# Mutating a nanobody against RaiA

The target is ribosome-associated translation inhibitor RaiA from Bacteroidota.

Target sequence: MEIKIHSVHFHADQKLIDFINDKLSRIEQIFDKIHEAEVFLKLDANSHEVRDKIAEIKLNLPGKILFCEERSKVFEESVDEAVSHMLRQVKKYKEKIQGE

Starting nanobody, numbered sequentially: QVQLVESGGGLVQPGGSLRLSCAASGFIINFRIKNWVRQPPGKGLEWVSAISGDGAFQYYADSVEGRFTIIRDNDKKMVYLQMTSLKTEDTAVYYCARVTSVIIGEYDPSGDPEGQGTQVTVSS

Predicted starting complex, target first:
Amino acid sequence: MEIKIHSVHFHADQKLIDFINDKLSRIEQIFDKIHEAEVFLKLDANSHEVRDKIAEIKLNLPGKILFCEERSKVFEESVDEAVSHMLRQVKKYKEKIQGE
Amino acid sequence: QVQLVESGGGLVQPGGSLRLSCAASGFIINFRIKNWVRQPPGKGLEWVSAISGDGAFQYYADSVEGRFTIIRDNDKKMVYLQMTSLKTEDTAVYYCARVTSVIIGEYDPSGDPEGQGTQVTVSS
């Protein structure tokens, strides 16, 4: 699986990038036919809310695209929540294509 | 319960245009994926279009691609569906819904619409 991480209008430190790569590897362990994962890290500059750290994850599956979006007060939490949701959706997709 | 309100539906002739609106009210967080789904007469819900929280990504069902445009204005807490080249097959009640994820091309019941919808009727 190819992994692309984009920090939109800010610089993500290496510790955050390593955290994201580790979390995404868990999705690949469930389904190894994923072509690409793109992560977009964004700040909600117009929000007065503390939960202004956005993680968007786009998975390029065989014949499908899965897109997920979460927000929290830190990027690590947003990524963790998005990956948890993605894991459930990838499991459902895997079962569907295996004829369950 | 009134968190998302659809409007802008109506009766139009084939080939006509309409713009649907989805207004967020109350304590709804703005930067969320928004779906348009529709229910044709006597049928189940169909996925139509989705837009990412900041509007950077837009997705469409094959049946509407090239004819419909999803747009959002986060300052006004609005999402729109600009419909052109309308066909009789586009007749449905249209709903907007807030979701965490989208499988492109598929309706996901876990993101069921909360509003009353807006009726679009395309008839000669």

All structures and binding outcomes here are computed, not measured.

## V102→S

Is V102→S enhancing, neutral or detrimental to the affinity of the parent, our starting nanobody? Strongly detrimental, the prediction says. V102, in the binder's CDR3 loop, forms a backbone hydrogen bond with F67 on a target strand. The mutant has no reliable binding pose. Serine could make that bond too, so the loss may reflect valine's greater preference for a strand shape.

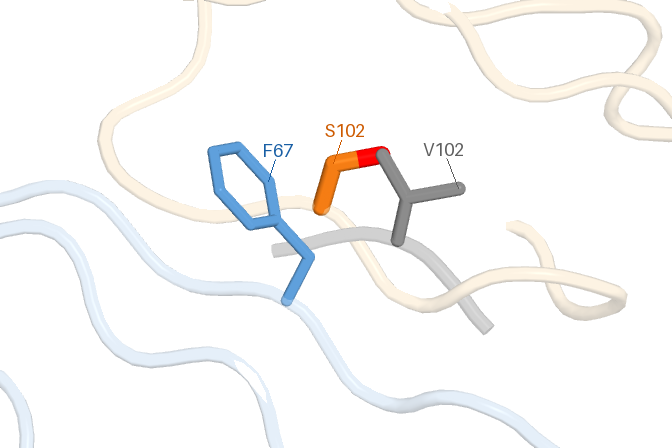
V102→S beside target F67, with the old side chain gray, the new one orange and the target blue. Dashes in these pictures mark polar contacts in a single prediction; the description keeps to bonds found in a majority of the models.

## F57→I

Could F57→I give the binder a tighter hold? No, the predicted hold stays similar, and the parent stays. In CDR2, F57 rests against target F40 and F67. Isoleucine keeps only F67, suggesting that the F40 contact is dispensable.

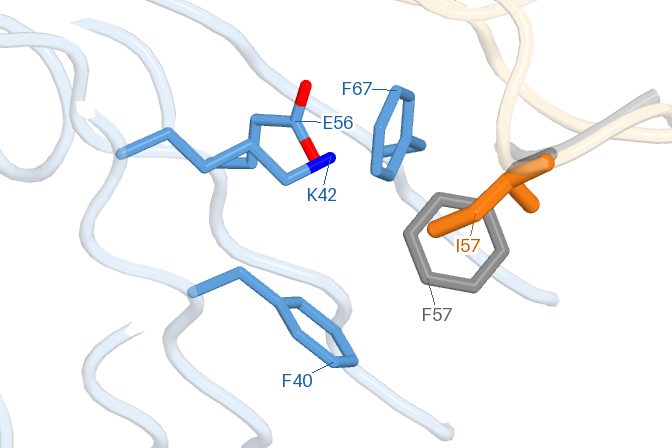
F57→I with target F40, K42, E56 and F67.

## V102→W and I103→S

Which binds more strongly, the parent or the mutant with V102→W and I103→S? The parent, by a wide predicted margin. Its I103 lies against target K64, next to the backbone pairing at binder position 102. The mutant cannot be placed confidently; tryptophan's bulk or the loss of isoleucine's hydrophobic surface could be responsible.

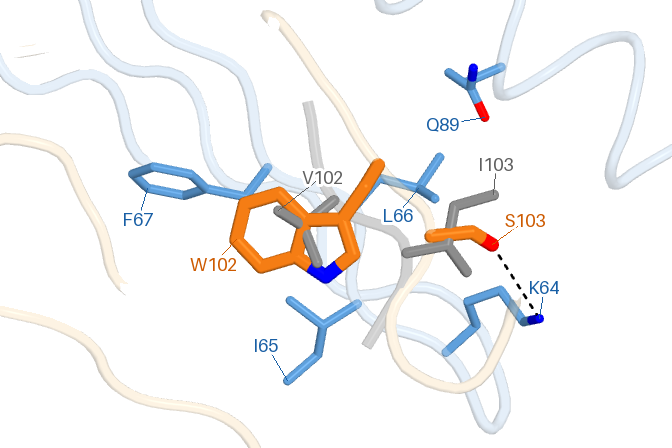
V102→W and I103→S with target K64, I65, L66, F67 and Q89.

## R32→H and F57→Y

Does R32→H with F57→Y retain, exceed or fall short of the parent's binding? It is predicted to fall short, with an uncertain pose. In CDR1, R32 forms a salt bridge to target E70, which the shorter, mostly neutral histidine is unlikely to replace. Tyrosine also brings a hydroxyl toward target F40 and F67, so either mutation may contribute.

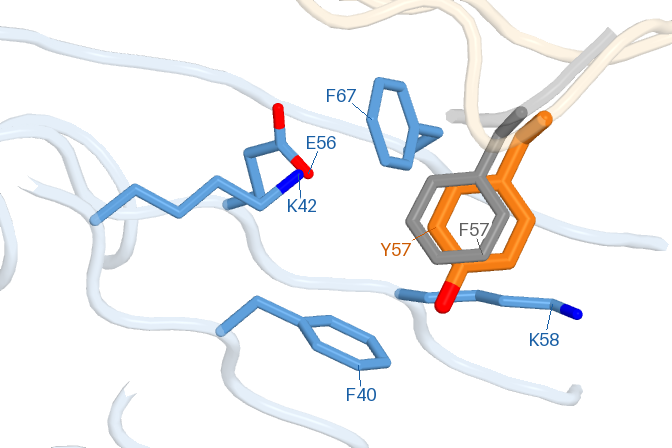
F57→Y with target F40, K42, E56, K58 and F67.

## D54→Y and S101→W

How would D54→Y and S101→W change engagement with the target? They weaken it in the model, leaving no dependable pose. The parent's D54 pairs with target K42, though near the like-charged E56, while its S101 touches target C68 and hydrogen-bonds to H85. Large aromatics may sacrifice these polar interactions and crowd the interface.

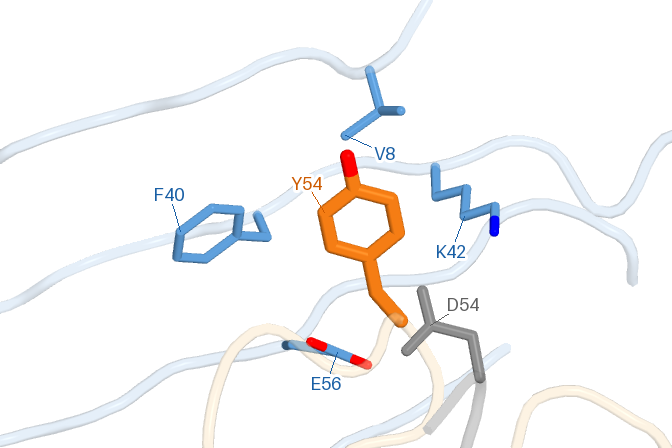
D54→Y with target V8, F40, K42 and E56.

## S101→E and I104→E

Does binding get better or worse with S101→E and I104→E? Much worse, the prediction suggests. Binder I104 meets target I65 through both packing and a backbone hydrogen bond. The mutant finds no convincing pose, perhaps because charges are costly to bury there or at binder position 101, beside target C68.

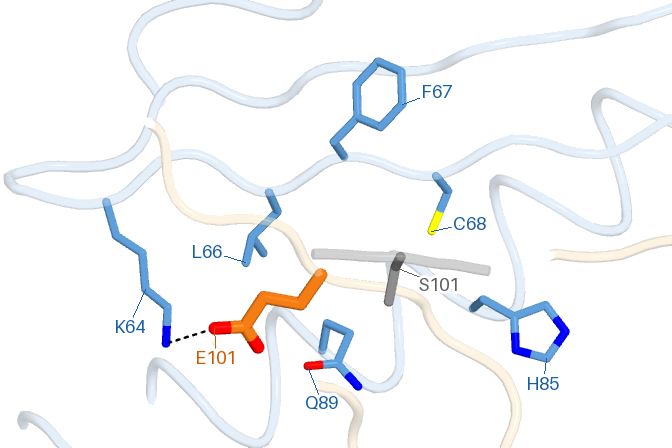
S101→E with nearby target residues, including C68, H85 and Q89.

## G53→R and E106→Y

Are G53→R and E106→Y together enhancing, neutral or detrimental? Severely detrimental to predicted affinity. Binder G53 hydrogen-bonds through its backbone to target E69, and binder E106 forms salt bridges with target K64 and K96. Tyrosine removes that negative charge and arginine adds a long, positive side chain, but without a trustworthy pose the cause stays open.

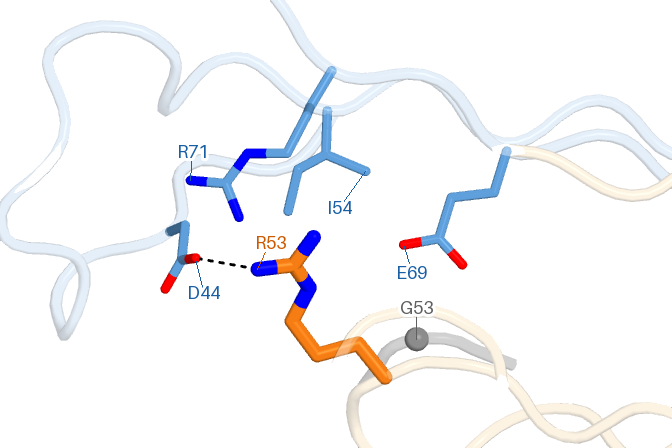
G53→R with target D44, I54, E69 and R71.

## F31→Y

Could F31→Y tighten the binder's hold? Yes, a tighter hold is predicted, and this mutant becomes the parent. The CDR1 ring keeps its contacts with target D44 and I54 and now also reaches E69 and R71. A hydroxyl-tipped ring plausibly suits this patch, where charged residues surround a hydrophobic one.

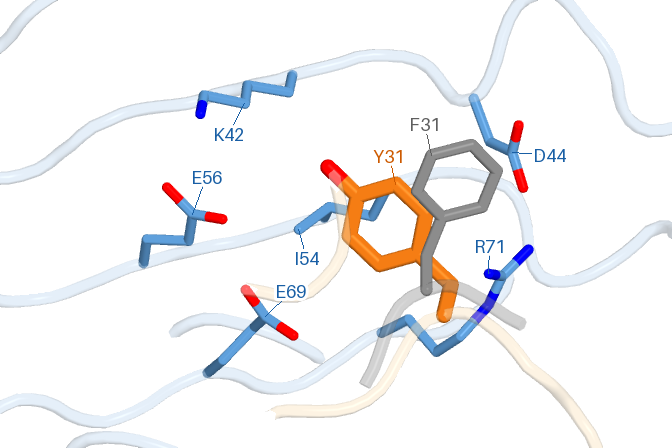
F31→Y with nearby target residues, including D44, I54, E69 and R71.

## V102→I and S110→G

How does V102→I with S110→G rank against the parent? The parent is predicted to bind more strongly. I102 keeps the backbone bond to target F67 and adds packing there, while G110 gives up a glancing contact with target Q89.

Elsewhere, binder I103 gains target L66, but binder T100 leaves target E70, and the hydrogen bonds from binder S101 and D108 to target H85 and Q89 disappear. Extra bulk or glycine's flexibility may shift the loop.

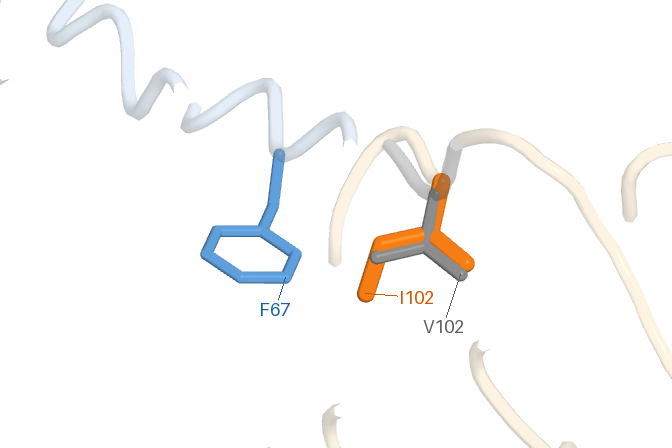
V102→I beside target F67.

## I33→H and S101→Q

Does the mutant carrying I33→H and S101→Q match, beat or trail the parent? Its predicted binding trails far behind, and its pose is unresolved. Binder I33 normally lies across target F67, C68 and E69, with a backbone hydrogen bond to E69. Polar histidine may fit that surface poorly, and glutamine may be too long for serine's place near target H85.

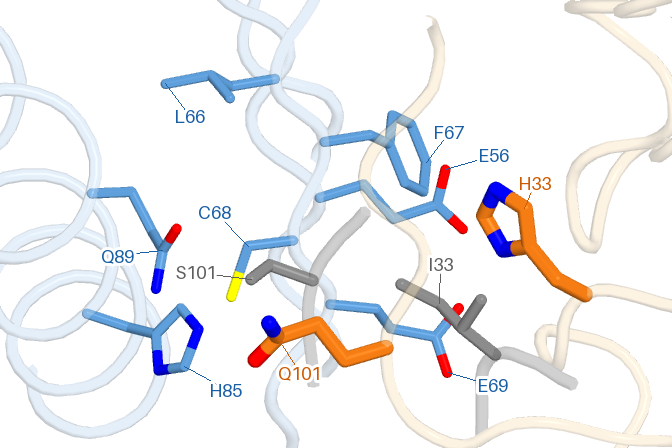
I33→H and S101→Q with nearby target residues, including F67, C68, E69 and H85.

## G53→A

What does G53→A do to engagement? It weakens the modelled engagement. The backbone bond to target E69 survives and binder I103 gains target L66, but binder I33 loses target C68, and binder D108 loses its salt bridge to target K92. The added methyl may nudge the binder without earning a contact of its own.

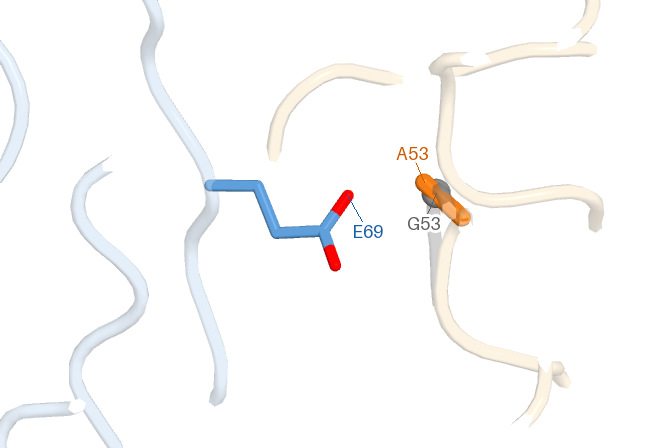
G53→A beside target E69.

## I104→V and S110→D

Is binding better or worse with I104→V and S110→D? Better, by the prediction, and both carry forward. The smaller V104 preserves the packing and backbone bond with target I65, while binder position 110 now grazes target R88 instead of Q89. Binder S101 gains a hydrogen bond to target Q89, and binder I103 reaches target L66. The loop may seat better, though neither mutation can be credited alone.

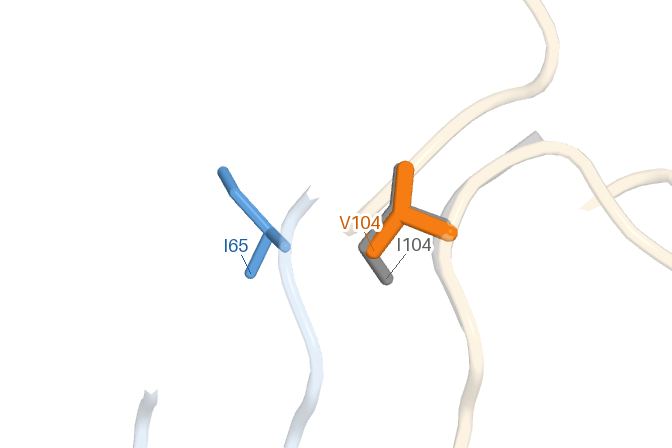
I104→V beside target I65.

## S101→Y

Is S101→Y enhancing, neutral or detrimental? Detrimental to computed affinity. Tyrosine touches target C68 and Q89 but gives up serine's hydrogen bonds to H85 and Q89 on the target helix. Binder D108 also loses its bond to Q89. A short side chain seems to put the hydroxyl where this helix can use it.

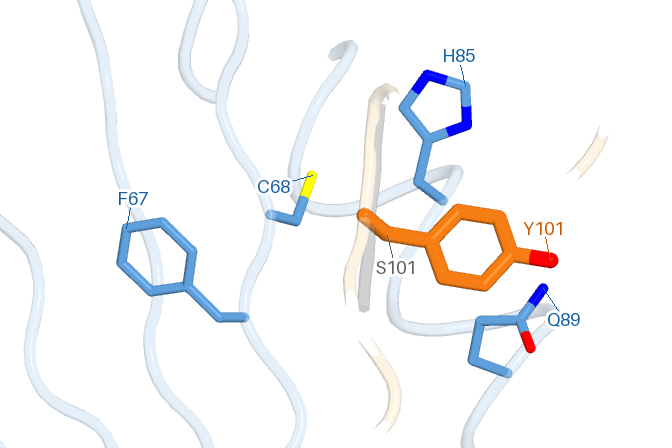
S101→Y with target F67, C68, H85 and Q89.

## Q58→I and I103→L

Could Q58→I and I103→L give a firmer grip? Yes, the predicted grip is firmer, making this the new parent. L103 keeps target K64 and L66 and trades Q89 for Y93. Binder position 58 makes no lasting contact before or after, but its neighbour Y59 now meets target I65. The new packing may outweigh the hydrogen bonds to target Q89 that binder S101 and D108 lose.

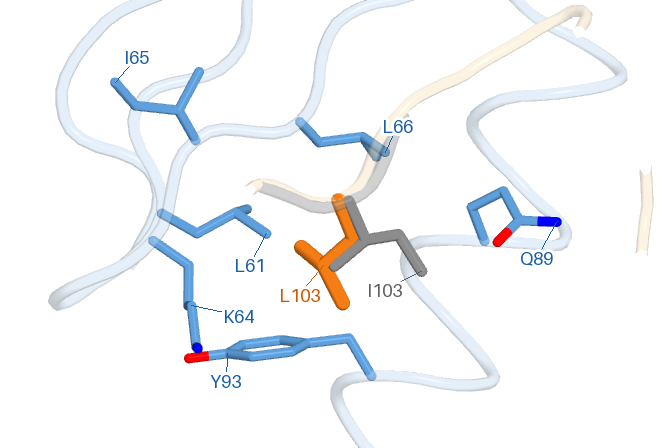
I103→L with nearby target residues, including K64, L66, Q89 and Y93.

## G53→Y and D112→G

Which binds more strongly, the parent or the mutant with G53→Y and D112→G? The mutant appears stronger in the model, and both mutations are kept. Y53 retains the backbone bond to target E69 and spreads against K42, D44, I54, E56 and E69, while binder Y31 gains target E49.

A broad, neutral ring may cover a surface that alanine cannot reach and flexible arginine may suit less well. Binder position 112 has no stable target contact either way, but could contribute indirectly.

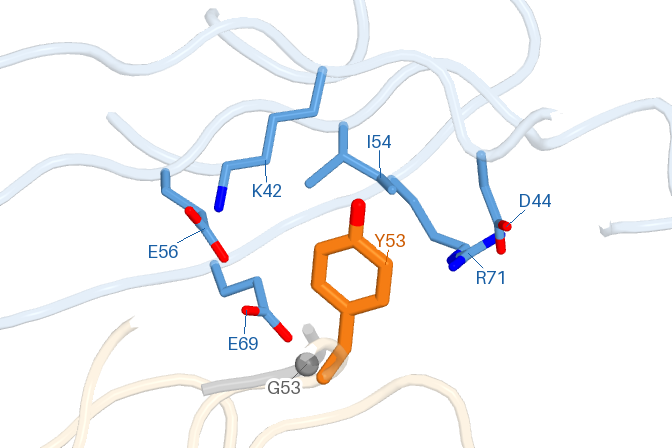
G53→Y with target K42, D44, I54, E56, E69 and R71.

## V102→M

Does V102→M retain, exceed or fall short of the parent's binding? It falls short in the prediction. The backbone bond to target F67 remains, and binder S101 and D108 regain hydrogen bonds to target Q89. However, S101 loses its bond to target H85, and binder Y59 leaves target I65. The longer methionine may disturb how its neighbours sit.

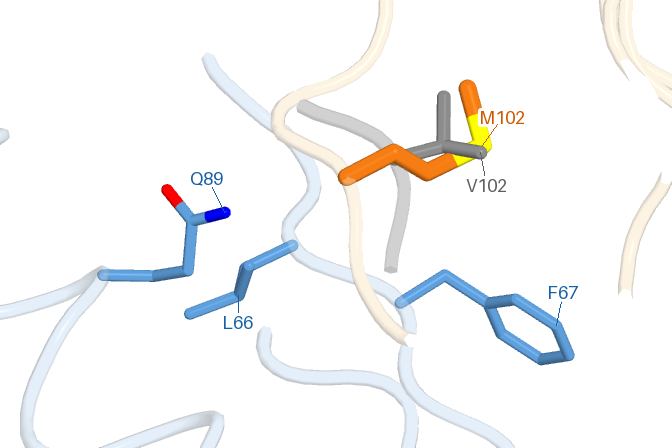
V102→M with target L66, F67 and Q89.

## G111→D

How would G111→D change engagement? Predicted engagement is about the same, so the parent stays. Neither residue at this CDR3 position makes sustained contact with the target. Binder Y53 gains a hydrogen bond to target D44 but loses packing against K42 and E69, and binder I33 loses its backbone bond to E69. These shifts don't readily explain the even result.

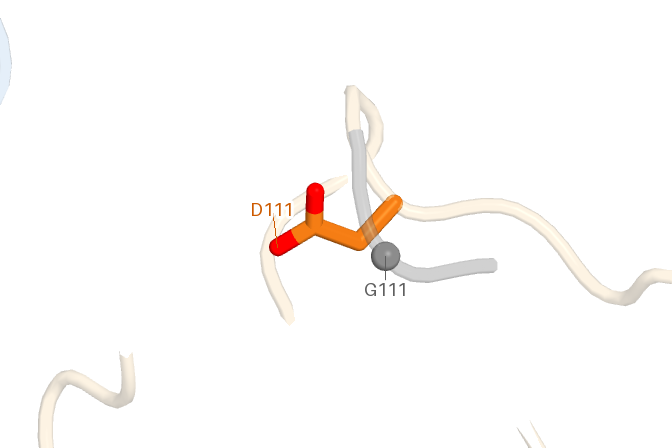
G111→D, with no target residue close enough to draw.

## What RaiA wants from a binder

The best design carries F31→Y, G53→Y, Q58→I, I103→L, I104→V, S110→D and D112→G. It has a confidently modelled interface and far better predicted binding than the starting nanobody.

Final sequence: QVQLVESGGGLVQPGGSLRLSCAASGFIINYRIKNWVRQPPGKGLEWVSAISYDGAFIYYADSVEGRFTIIRDNDKKMVYLQMTSLKTEDTAVYYCARVTSVLVGEYDPDGGPEGQGTQVTVSS

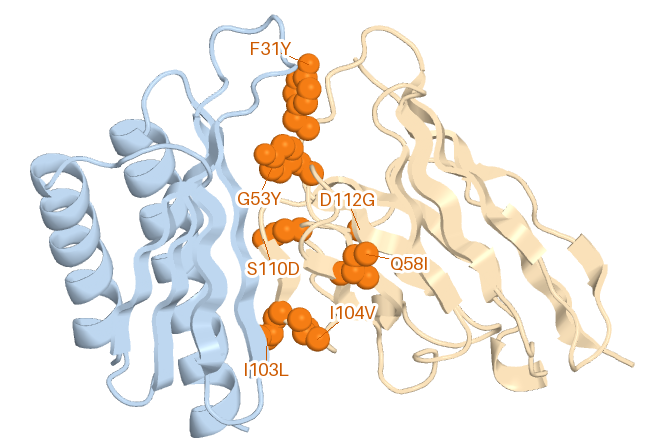
The final complex, with the target pale blue, the binder pale orange and the mutated side chains as orange spheres.

The predictions favor a CDR3 that pairs with the target strand, backbone to backbone: binder T100, V102 and V104 against target E69, F67 and I65. Along that stretch, they prefer a small hydrogen-bonding serine at 101, compact valine at 102 and aliphatic side chains at 103 and 104.

Around this core, they favor tyrosines at binder positions 31 and 53 against the target's charge-rich surface, and hydrophobic packing on target F67 from binder I33, Y59 and either phenylalanine or isoleucine at 57. Acidic binder residues D54, E106 and D108 complement the target's lysines.

The changes to avoid are enlarging binder S101, replacing V102 and putting alanine at 53. Mutants that replace the salt-bridging R32, D54 or E106, or put polar residues at 33 or 104, also fare poorly in the predictions, though each carries a second mutation that may share the blame.